Interviewer: The target is a phage head-tail adapter protein from Clostridium: MNMILESFKKDLITYTIADGYFDREKGEYIKSEKKEITFKGAILPLSEKDLKYLEEGSYSLDDVKLYTNISLQNNSYVTDIVEKKHYKIYGVREYNIIDSTFKRYYMKRVEKIND

The starting binder is a nanobody, numbered sequentially along its chain: EVQLVESGGGLVQPGGSLRLSCAASGRTSSIEIMAWYRQAPGKGRELVAGINSARFIEYADSVKGRFTISRDNAKNTLYLQMNSLRPEDTAVYYCAALTLGGLPDPSIEKNGKSYWGQGTLVTVSS

The two are predicted to dock like this:
């Protein structure tokens, strides 16, 4: 574990949805449930190298990158509770990292999380 | 391929001030984070203050309000202004830099690449 990166990691929240289903024994539909998952990650601003890598017109200067060990899906939301900021993942570069214990995600800031 | 050289340590009385400098050379454009760490005798190395490439600054709780980190990008130099020094600030202070590999880079380590200076001793004593 990189000591410097660890010093910048903080508690973040992401969200999952358990799919709804029909319960044949009860004869009723059980609706979807949203669940929060807490994880550690470091949020950093984009560097000039990131801007050269990202497709022109697909990012803004307020976009950020996230380093974490957990797998996150594209279009997932991430919340920084302390700073009261929400993000949506739009870029996943998992396949650019051979060691699956270290992943980089690109995110844009959003005003609220959506389903 | 980043070299870090600290300076500015010394002996100072409680309540005094010191300014630490860290000159970075080599492939400095790839540095994502620079930080000061310290290690008191018999203790582990701890973060004092860190600054990333844009605007984010982090301080240890024990130094907030007394220490100020800054970076001169033109000189590739990191500073730590230490005011109102206390005996418990006595430690070897290390400059650190983190590079995160280029994109795409199949050699990216799970922790990135870290560079450390040799350290500069700060002693706060009567």
């Amino acid at each position: 574990m990189n000591m410097i990166l660890e010093s910048f990691k903080k508690d973040l929240i992401t969200y999952t949805i358990a799919d709804g289903y029909f319960d044949r024994e009860k004869g009723e539909y059980i609706k979807s449930e949203k669940k929060e998952i807490t994880f550690k990650g470091a949020i950093l601003p984009l560097s000039e190298k990131d801007l050269k890598y990202l497709e022109e017109g697909s990012y803004s200067l307020d976009d950020v990158k996230l380093y974490t060990n957990i797998s996150l899906q594209n279009n997932s939301y991430v919340t920084d509770i302390v700073e009261k900021k929400h993000y949506k993942i739009y870029g996943v570069r998992e396949y650019n990292i051979i060691d699956s214990t270290f992943k980089r995600y690109y995110m844009k800031r959003v005003e609220k999380i959506n389903d | 391929e980043v070299q870090l050289v600290e300076s500015g340590g010394g002996l100072v009385q409680p309540g005094g001030s010191l300014r630490l400098s860290c000159a970075a050379s080599g492939r400095t454009s790839s540095i994502e984070i620079m930080a000061w760490y310290r290690q008191a005798p018999g203790k582990g190395r701890e973060l004092v203050a860190g600054i990333n490439s844009a605007r984010f600054i982090e301080y240890a709780d024990s130094v907030k309000g007394r220490f100020t980190i800054s970076r001169d990008n033109a000189k590739n130099t990191l500073y730590l202004q230490m005011n109102s020094l206390r005996p418990e600030d006595t430690a070897v202070y290390y400059c650190a830099a983190l590079t995160l590999g280029g994109l795409p880079d199949p050699s990216i380590e799970k922790n990135g690449k870290s560079y450390w200076g040799q350290g500069t001793l700060v002693t706060v004593s009567s």

What does the site look like?

Designer: Near the target's N-terminus, a helix presents the hydrophobic M3, I4, L5 and F8, with L44 and P45 nearby. The nanobody covers this patch with its framework and all three CDR loops, and CDR3 also reaches target Y53, Y67 and R104. All structures and outcomes here are computed predictions, unchecked by experiment.

Interviewer: Is the L98->K variant worth pursuing for binding?

Designer: No, it is predicted to bind far worse than the start. Binder L98, in CDR3, rests against target I4 and L5, and with lysine there is no reliable pose. Burying a charge against those hydrophobic side chains is probably too costly.

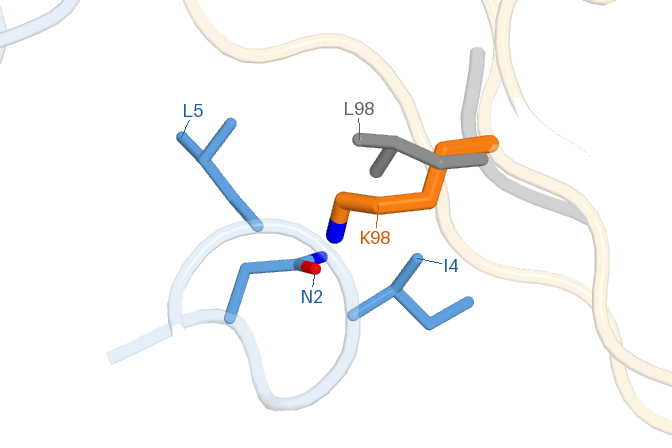
L98->K laid onto the earlier pose near target N2, I4 and L5, with the old side chain gray, the new one orange and target residues blue. Only one of the repeated predictions is pictured each time, with dashes for its possible hydrogen bonds; the discussion ignores those that don't recur across predictions.

Interviewer: Is L103->V with N111->T favourable or unfavourable for binding?

Designer: Neither; the pair looks neutral in the prediction. Both are in CDR3. Valine at 103 still meets target Y53, as leucine does, and neither residue at 111 makes a lasting contact. A smaller hydrophobic side chain seems sufficient beside that ring. The start remains the running best.

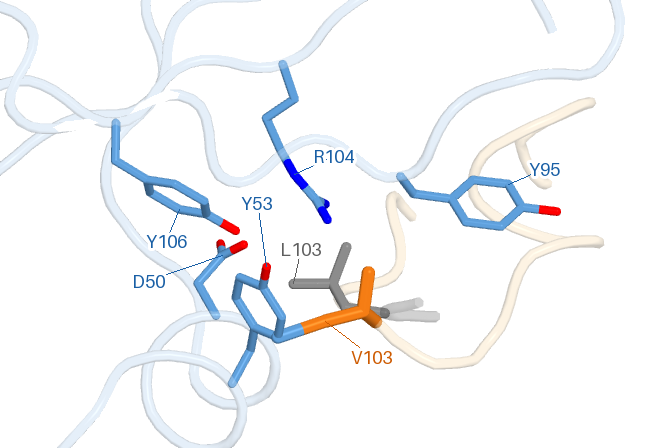
L103->V with target D50, Y53, Y95, R104 and Y106.

Interviewer: L98->V with G101->Y: keep or toss?

Designer: Toss; predicted binding is far worse. In the start, binder L98 meets target I4 and L5, while the backbone of G101, also in CDR3, hydrogen-bonds to target R104. The variant cannot be placed with confidence. Valine may fall short of the helix, or tyrosine may distort the loop, but this pair cannot separate the two.

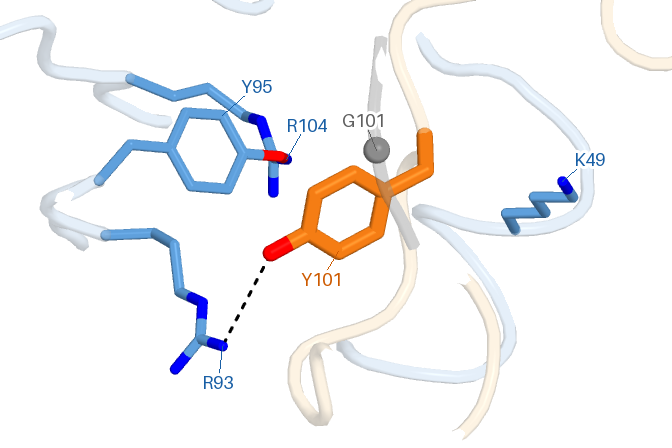
G101->Y with target K49, R93, Y95 and R104.

Interviewer: After L98->P, how well does the nanobody bind?

Designer: Far less well than the start, by prediction, and without a dependable pose. Proline probably cannot reproduce leucine's reach to target I4 and L5. It also removes a backbone NH and restricts the chain, which could disturb the base of CDR3.

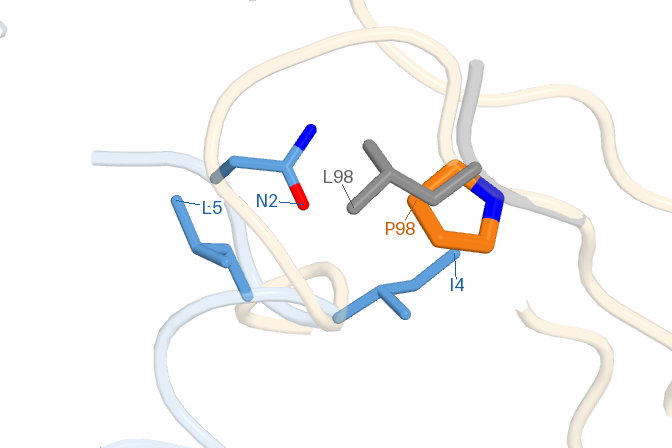
L98->P laid onto the earlier pose near target N2, I4 and L5.

Interviewer: Is I33->T worth pursuing?

Designer: No, modelled binding is far worse. Binder I33, in CDR1, nestles among target I4, F8 and L44, bridging the helix and a strand. The threonine variant has no convincing pose. Threonine is also branched, but it is smaller and carries a hydroxyl, which likely suits this greasy pocket poorly.

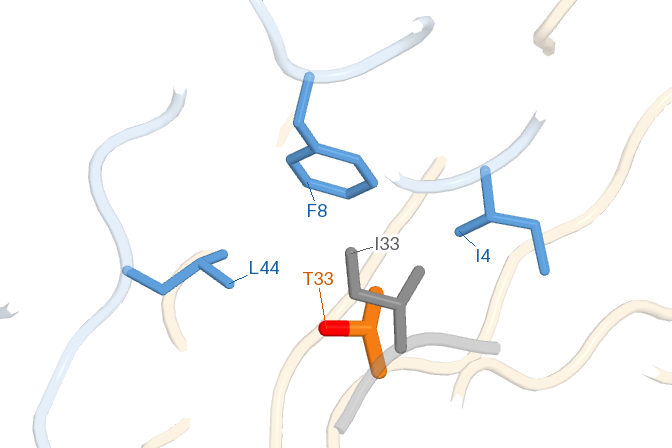
I33->T with target I4, F8 and L44.

Interviewer: Would you call L103->M favourable or unfavourable?

Designer: Neither; it is computed to be neutral. Methionine preserves leucine's contact with target Y53 and also reaches K49 and K52. Lysines are flexible, so lying against them may add little. We stay with the start.

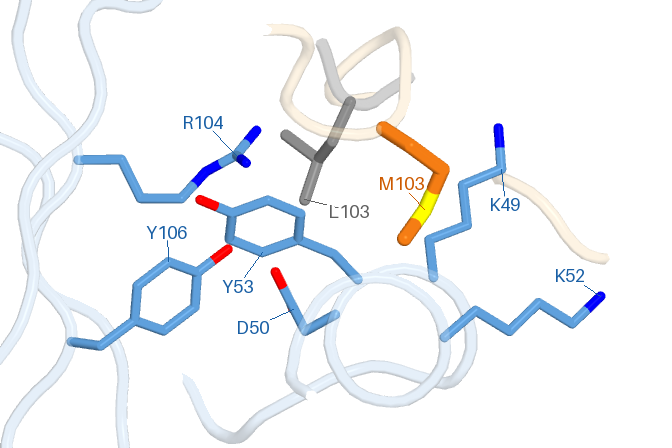
L103->M with target residues including K49, K52 and Y53.

Interviewer: L103->F with S114->I: keep or toss, binding-wise?

Designer: Toss; predicted binding worsens. In the starting CDR3, L103 lies against target Y53 and S114 hydrogen-bonds to target N2. Isoleucine has no hydroxyl for that bond, and phenylalanine adds bulk. With both changed and no trustworthy pose, the cause stays open.

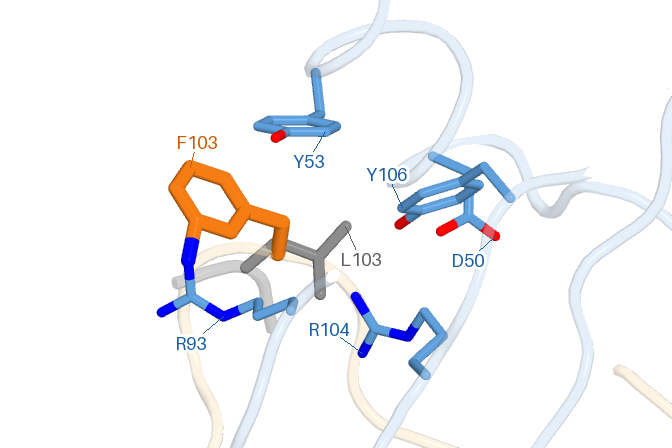
L103->F with target D50, Y53, R93, R104 and Y106.

Interviewer: How well does it bind after K110->P?

Designer: It is expected to bind about as well as before. Binder K110, in CDR3, has no stable partner, whereas proline meets target Y95. Meanwhile binder F56 loses its contact with target F8, so gain and loss may cancel. The start is still the running best.

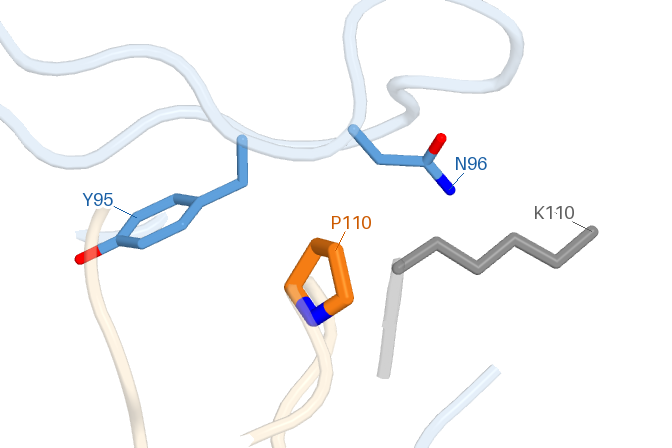
K110->P near target Y95 and N96, with the old binder laid onto the new pose.

Interviewer: Is the G112->M variant worth pursuing?

Designer: Yes, it is predicted to bind far better and becomes the running best. Glycine at this CDR3 position makes no sustained contact, but methionine lies against target N2 and F102. Its long, flexible, nonpolar side chain plausibly fills vacant space beside the helix.

The interface adjusts elsewhere too. Binder F56 moves from target F8 to I43 and P45, and binder R55 hydrogen-bonds to the backbone of target L61. Binder R27 also no longer sits near target K49, which may relieve repulsion between positive charges.

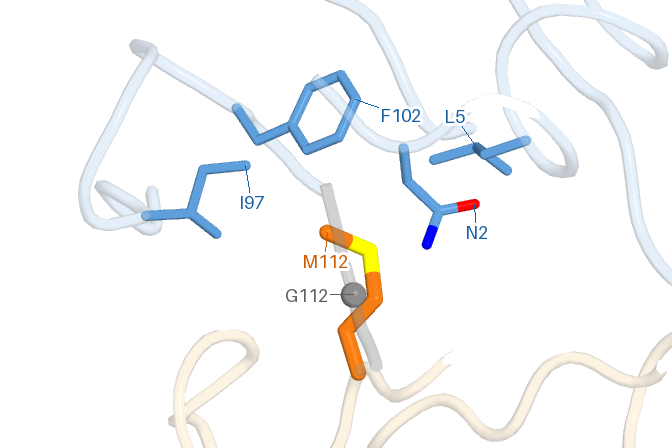
G112->M with target N2, L5, I97 and F102.

Interviewer: On that background, is I51->V with N52->A favourable or unfavourable?

Designer: Favourable in the prediction, and both CDR2 changes carry forward. Position 51 only grazes target F8 either way, and position 52 stays against target P45. The gains are elsewhere: binder F56 adds target L44 and V64, and binder E32 meets target S47. Smaller side chains may let the loop settle closer, though neither change can take the credit alone.

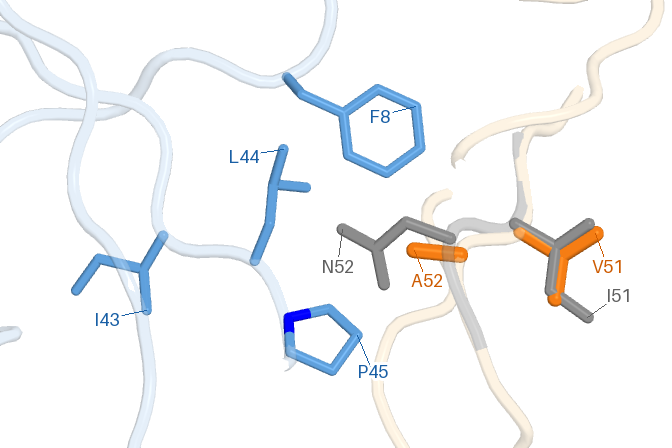
N52->A and I51->V with target F8, I43, L44 and P45.

Interviewer: A96->Y: keep or toss?

Designer: Toss; computed binding is far worse than for the running best. Binder A96, at the base of CDR3, sits against target I4. Tyrosine retains that contact and adds a hydrogen bond to target N2, but the framework contacts shift. Binder Y37 loses its hydrogen bond to target S7, binder L47 moves from S7 to I4, and binder W116 loses I4. The large ring probably wedges apart a surface that already fits closely.

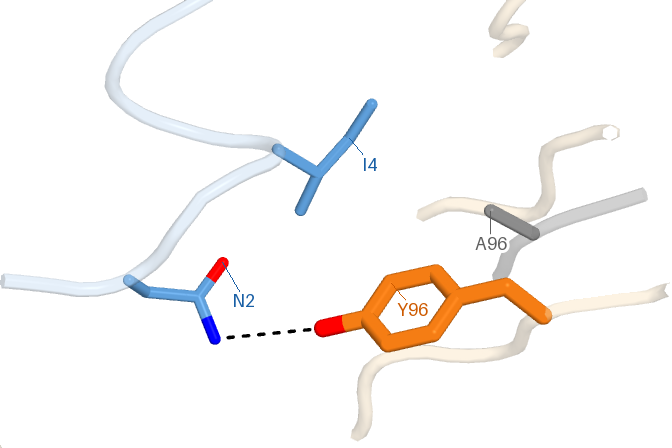
A96->Y with target N2 and I4.

Interviewer: After L103->F alone, how well does it bind?

Designer: About as well as the running best, by prediction, so leucine stays. Leucine here touches target Y53 and Y106. Phenylalanine holds both, adds target Y95, and makes backbone hydrogen bonds to target D50 and Y106, without any evident benefit. This points toward S114->I as the trouble in the earlier pair, although the background differs.

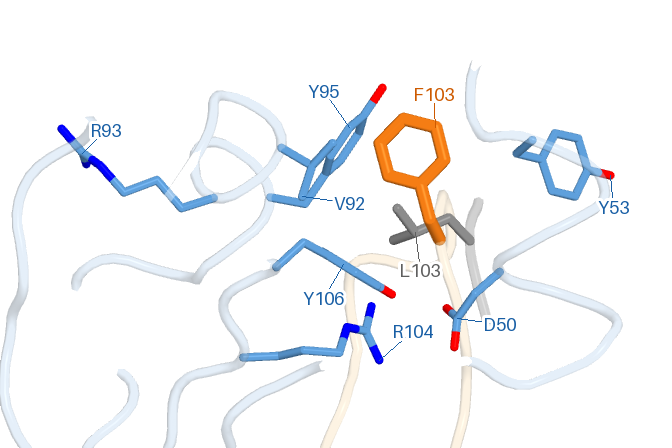
L103->F with target residues including D50, Y53, Y95 and Y106.

Interviewer: Is L98->V worth pursuing by itself?

Designer: No, it is predicted to bind worse. Valine still meets target I4 but loses L5. Binder M112 picks up L5 and binder E109 reaches target F102, apparently without making up the loss. Taken with lysine and proline, this suggests that position 98 needs both leucine's reach and its nonpolar character.

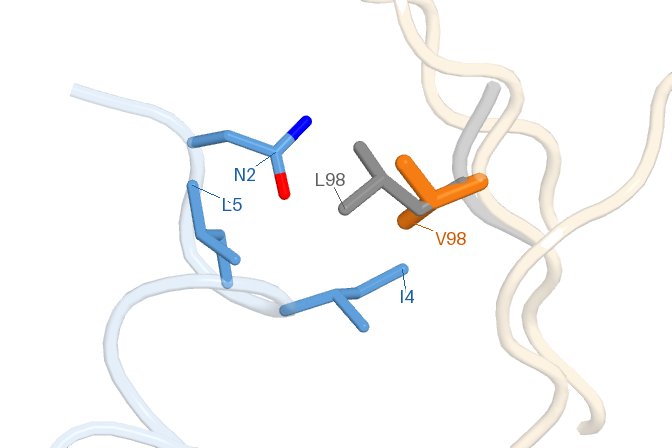
L98->V with target N2, I4 and L5.

Interviewer: Is R55->K favourable or unfavourable?

Designer: Neither; modelled binding is about the same, and arginine stays. Binder R55, in CDR2, forms a salt bridge with target D62, while lysine finds no regular partner. Binder E109 gains a contact with target F102. The bridge may be worth little, as is common where water competes for the charges.

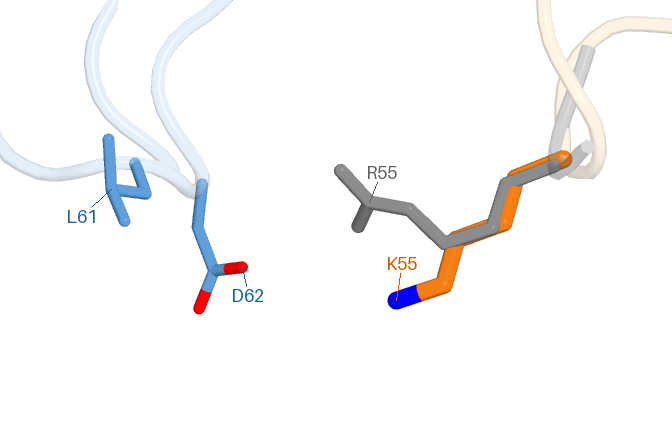
R55->K with target L61 and D62.

Interviewer: S107->D: keep or toss?

Designer: Keep; predicted binding improves, making this the running best. Serine at this CDR3 position only brushes target I98, and aspartate has no persistent contact. Nearby, binder L103 gains target V92 and E94, and binder P106 also gains E94, while binder G101 loses its backbone hydrogen bond to target R104. Aspartate may favour a different loop shape, but its own contacts do not explain the result.

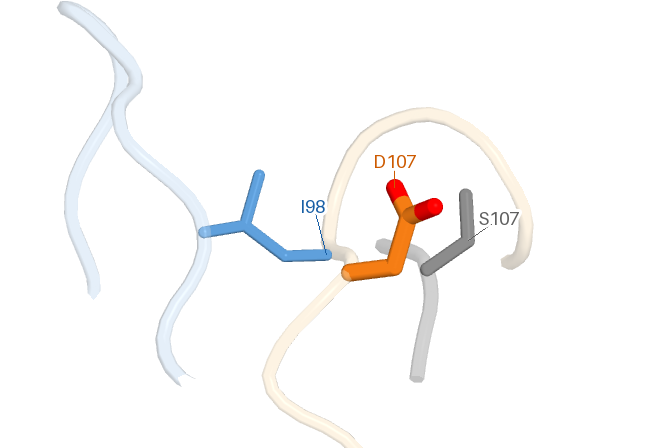
S107->D with target I98.

Interviewer: After S29->N with G101->Y, how well does it bind?

Designer: Less well than the running best, the prediction says. Binder S29, in CDR1, skims target E48, and binder G101 lightly touches target S47, K65, Y67 and R104. Neither replacement holds a contact. Binder E32 loses target S47, binder L100 loses target Y67, and binder L103 loses its backbone hydrogen bond to target D50, though some contacts form elsewhere. Both variants containing G101->Y do poorly, which hints that glycine suits this spot, but that change never appears alone.

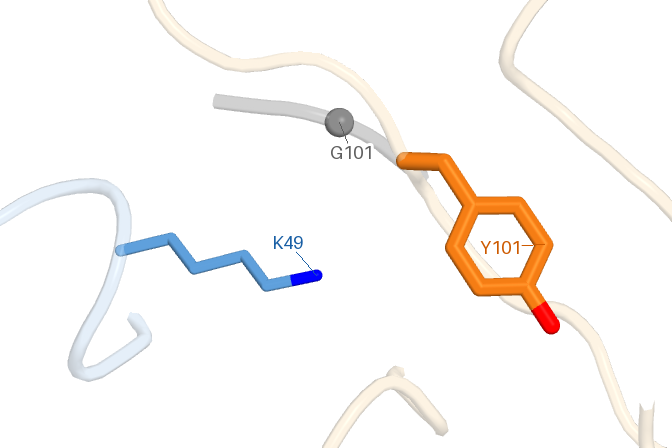
G101->Y with target K49.

Interviewer: Is S29->G with A97->K worth pursuing?

Designer: No, it is expected to bind worse. Glycine gives up serine's faint touch on target E48, while position 97, in CDR3, hardly reaches target I4 with either side chain. Binder I31 gains target P45 and S47, but binder E32 loses S47 and its salt bridge with target K65, and binder P106 loses target E94. The loops appear to rearrange, and either change could be responsible.

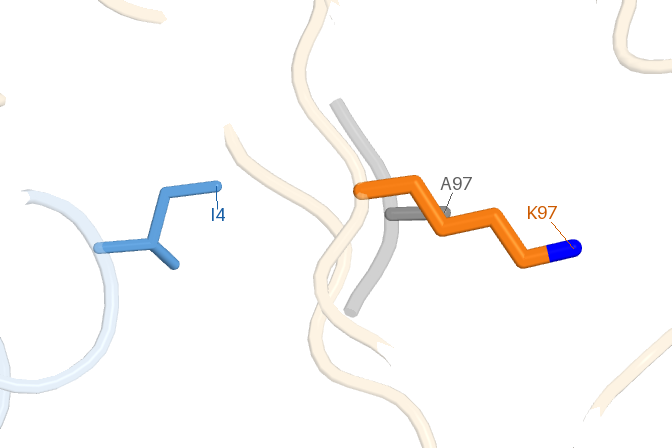
A97->K with target I4.

Interviewer: Which design is best overall?

Designer: The one carrying I51->V, N52->A, S107->D and G112->M. It has a confidently modelled interface and is predicted to bind far better than the start.

Its sequence is: EVQLVESGGGLVQPGGSLRLSCAASGRTSSIEIMAWYRQAPGKGRELVAGVASARFIEYADSVKGRFTISRDNAKNTLYLQMNSLRPEDTAVYYCAALTLGGLPDPDIEKNMKSYWGQGTLVTVSS

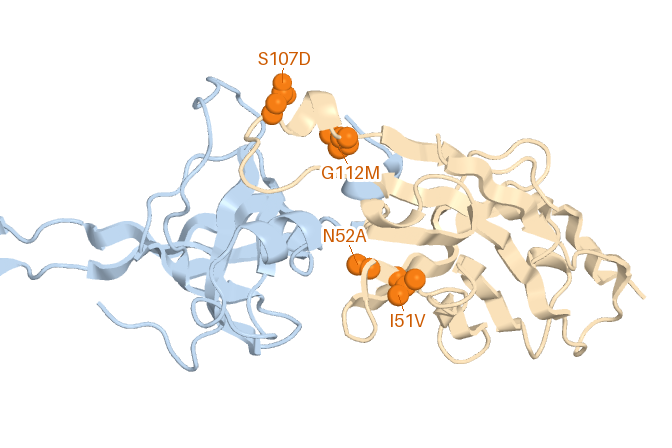
The final complex, with the target pale blue, the binder pale orange and side chains that differ from the start as orange spheres.

Interviewer: So what does this target want from a binder?

Designer: The predictions favour closely fitted hydrophobic side chains around the target's N-terminal helix. On the binder, that means isoleucine at 33, leucine at 98, a small residue at 96 and methionine at 112 reaching target N2 and F102, with framework Y37, L47 and W116 completing the cover.

In CDR2, they favour the compact V51 and A52 pair, with F56 lying across target I43, L44, P45 and V64. In CDR3, aspartate at 107 seems to help indirectly, while 103 accepts several hydrophobic side chains against target Y53. Binder positions 55, 110 and 111 tolerate the changes tried.

They argue against a smaller, polar residue at 33, against charge, proline or shortening at 98, and against a large ring at 96. More tentatively, they favour preserving binder G101, S114 and the salt bridge from E32 to target K65. A new contact is a poor trade if it disturbs the fit around the helix.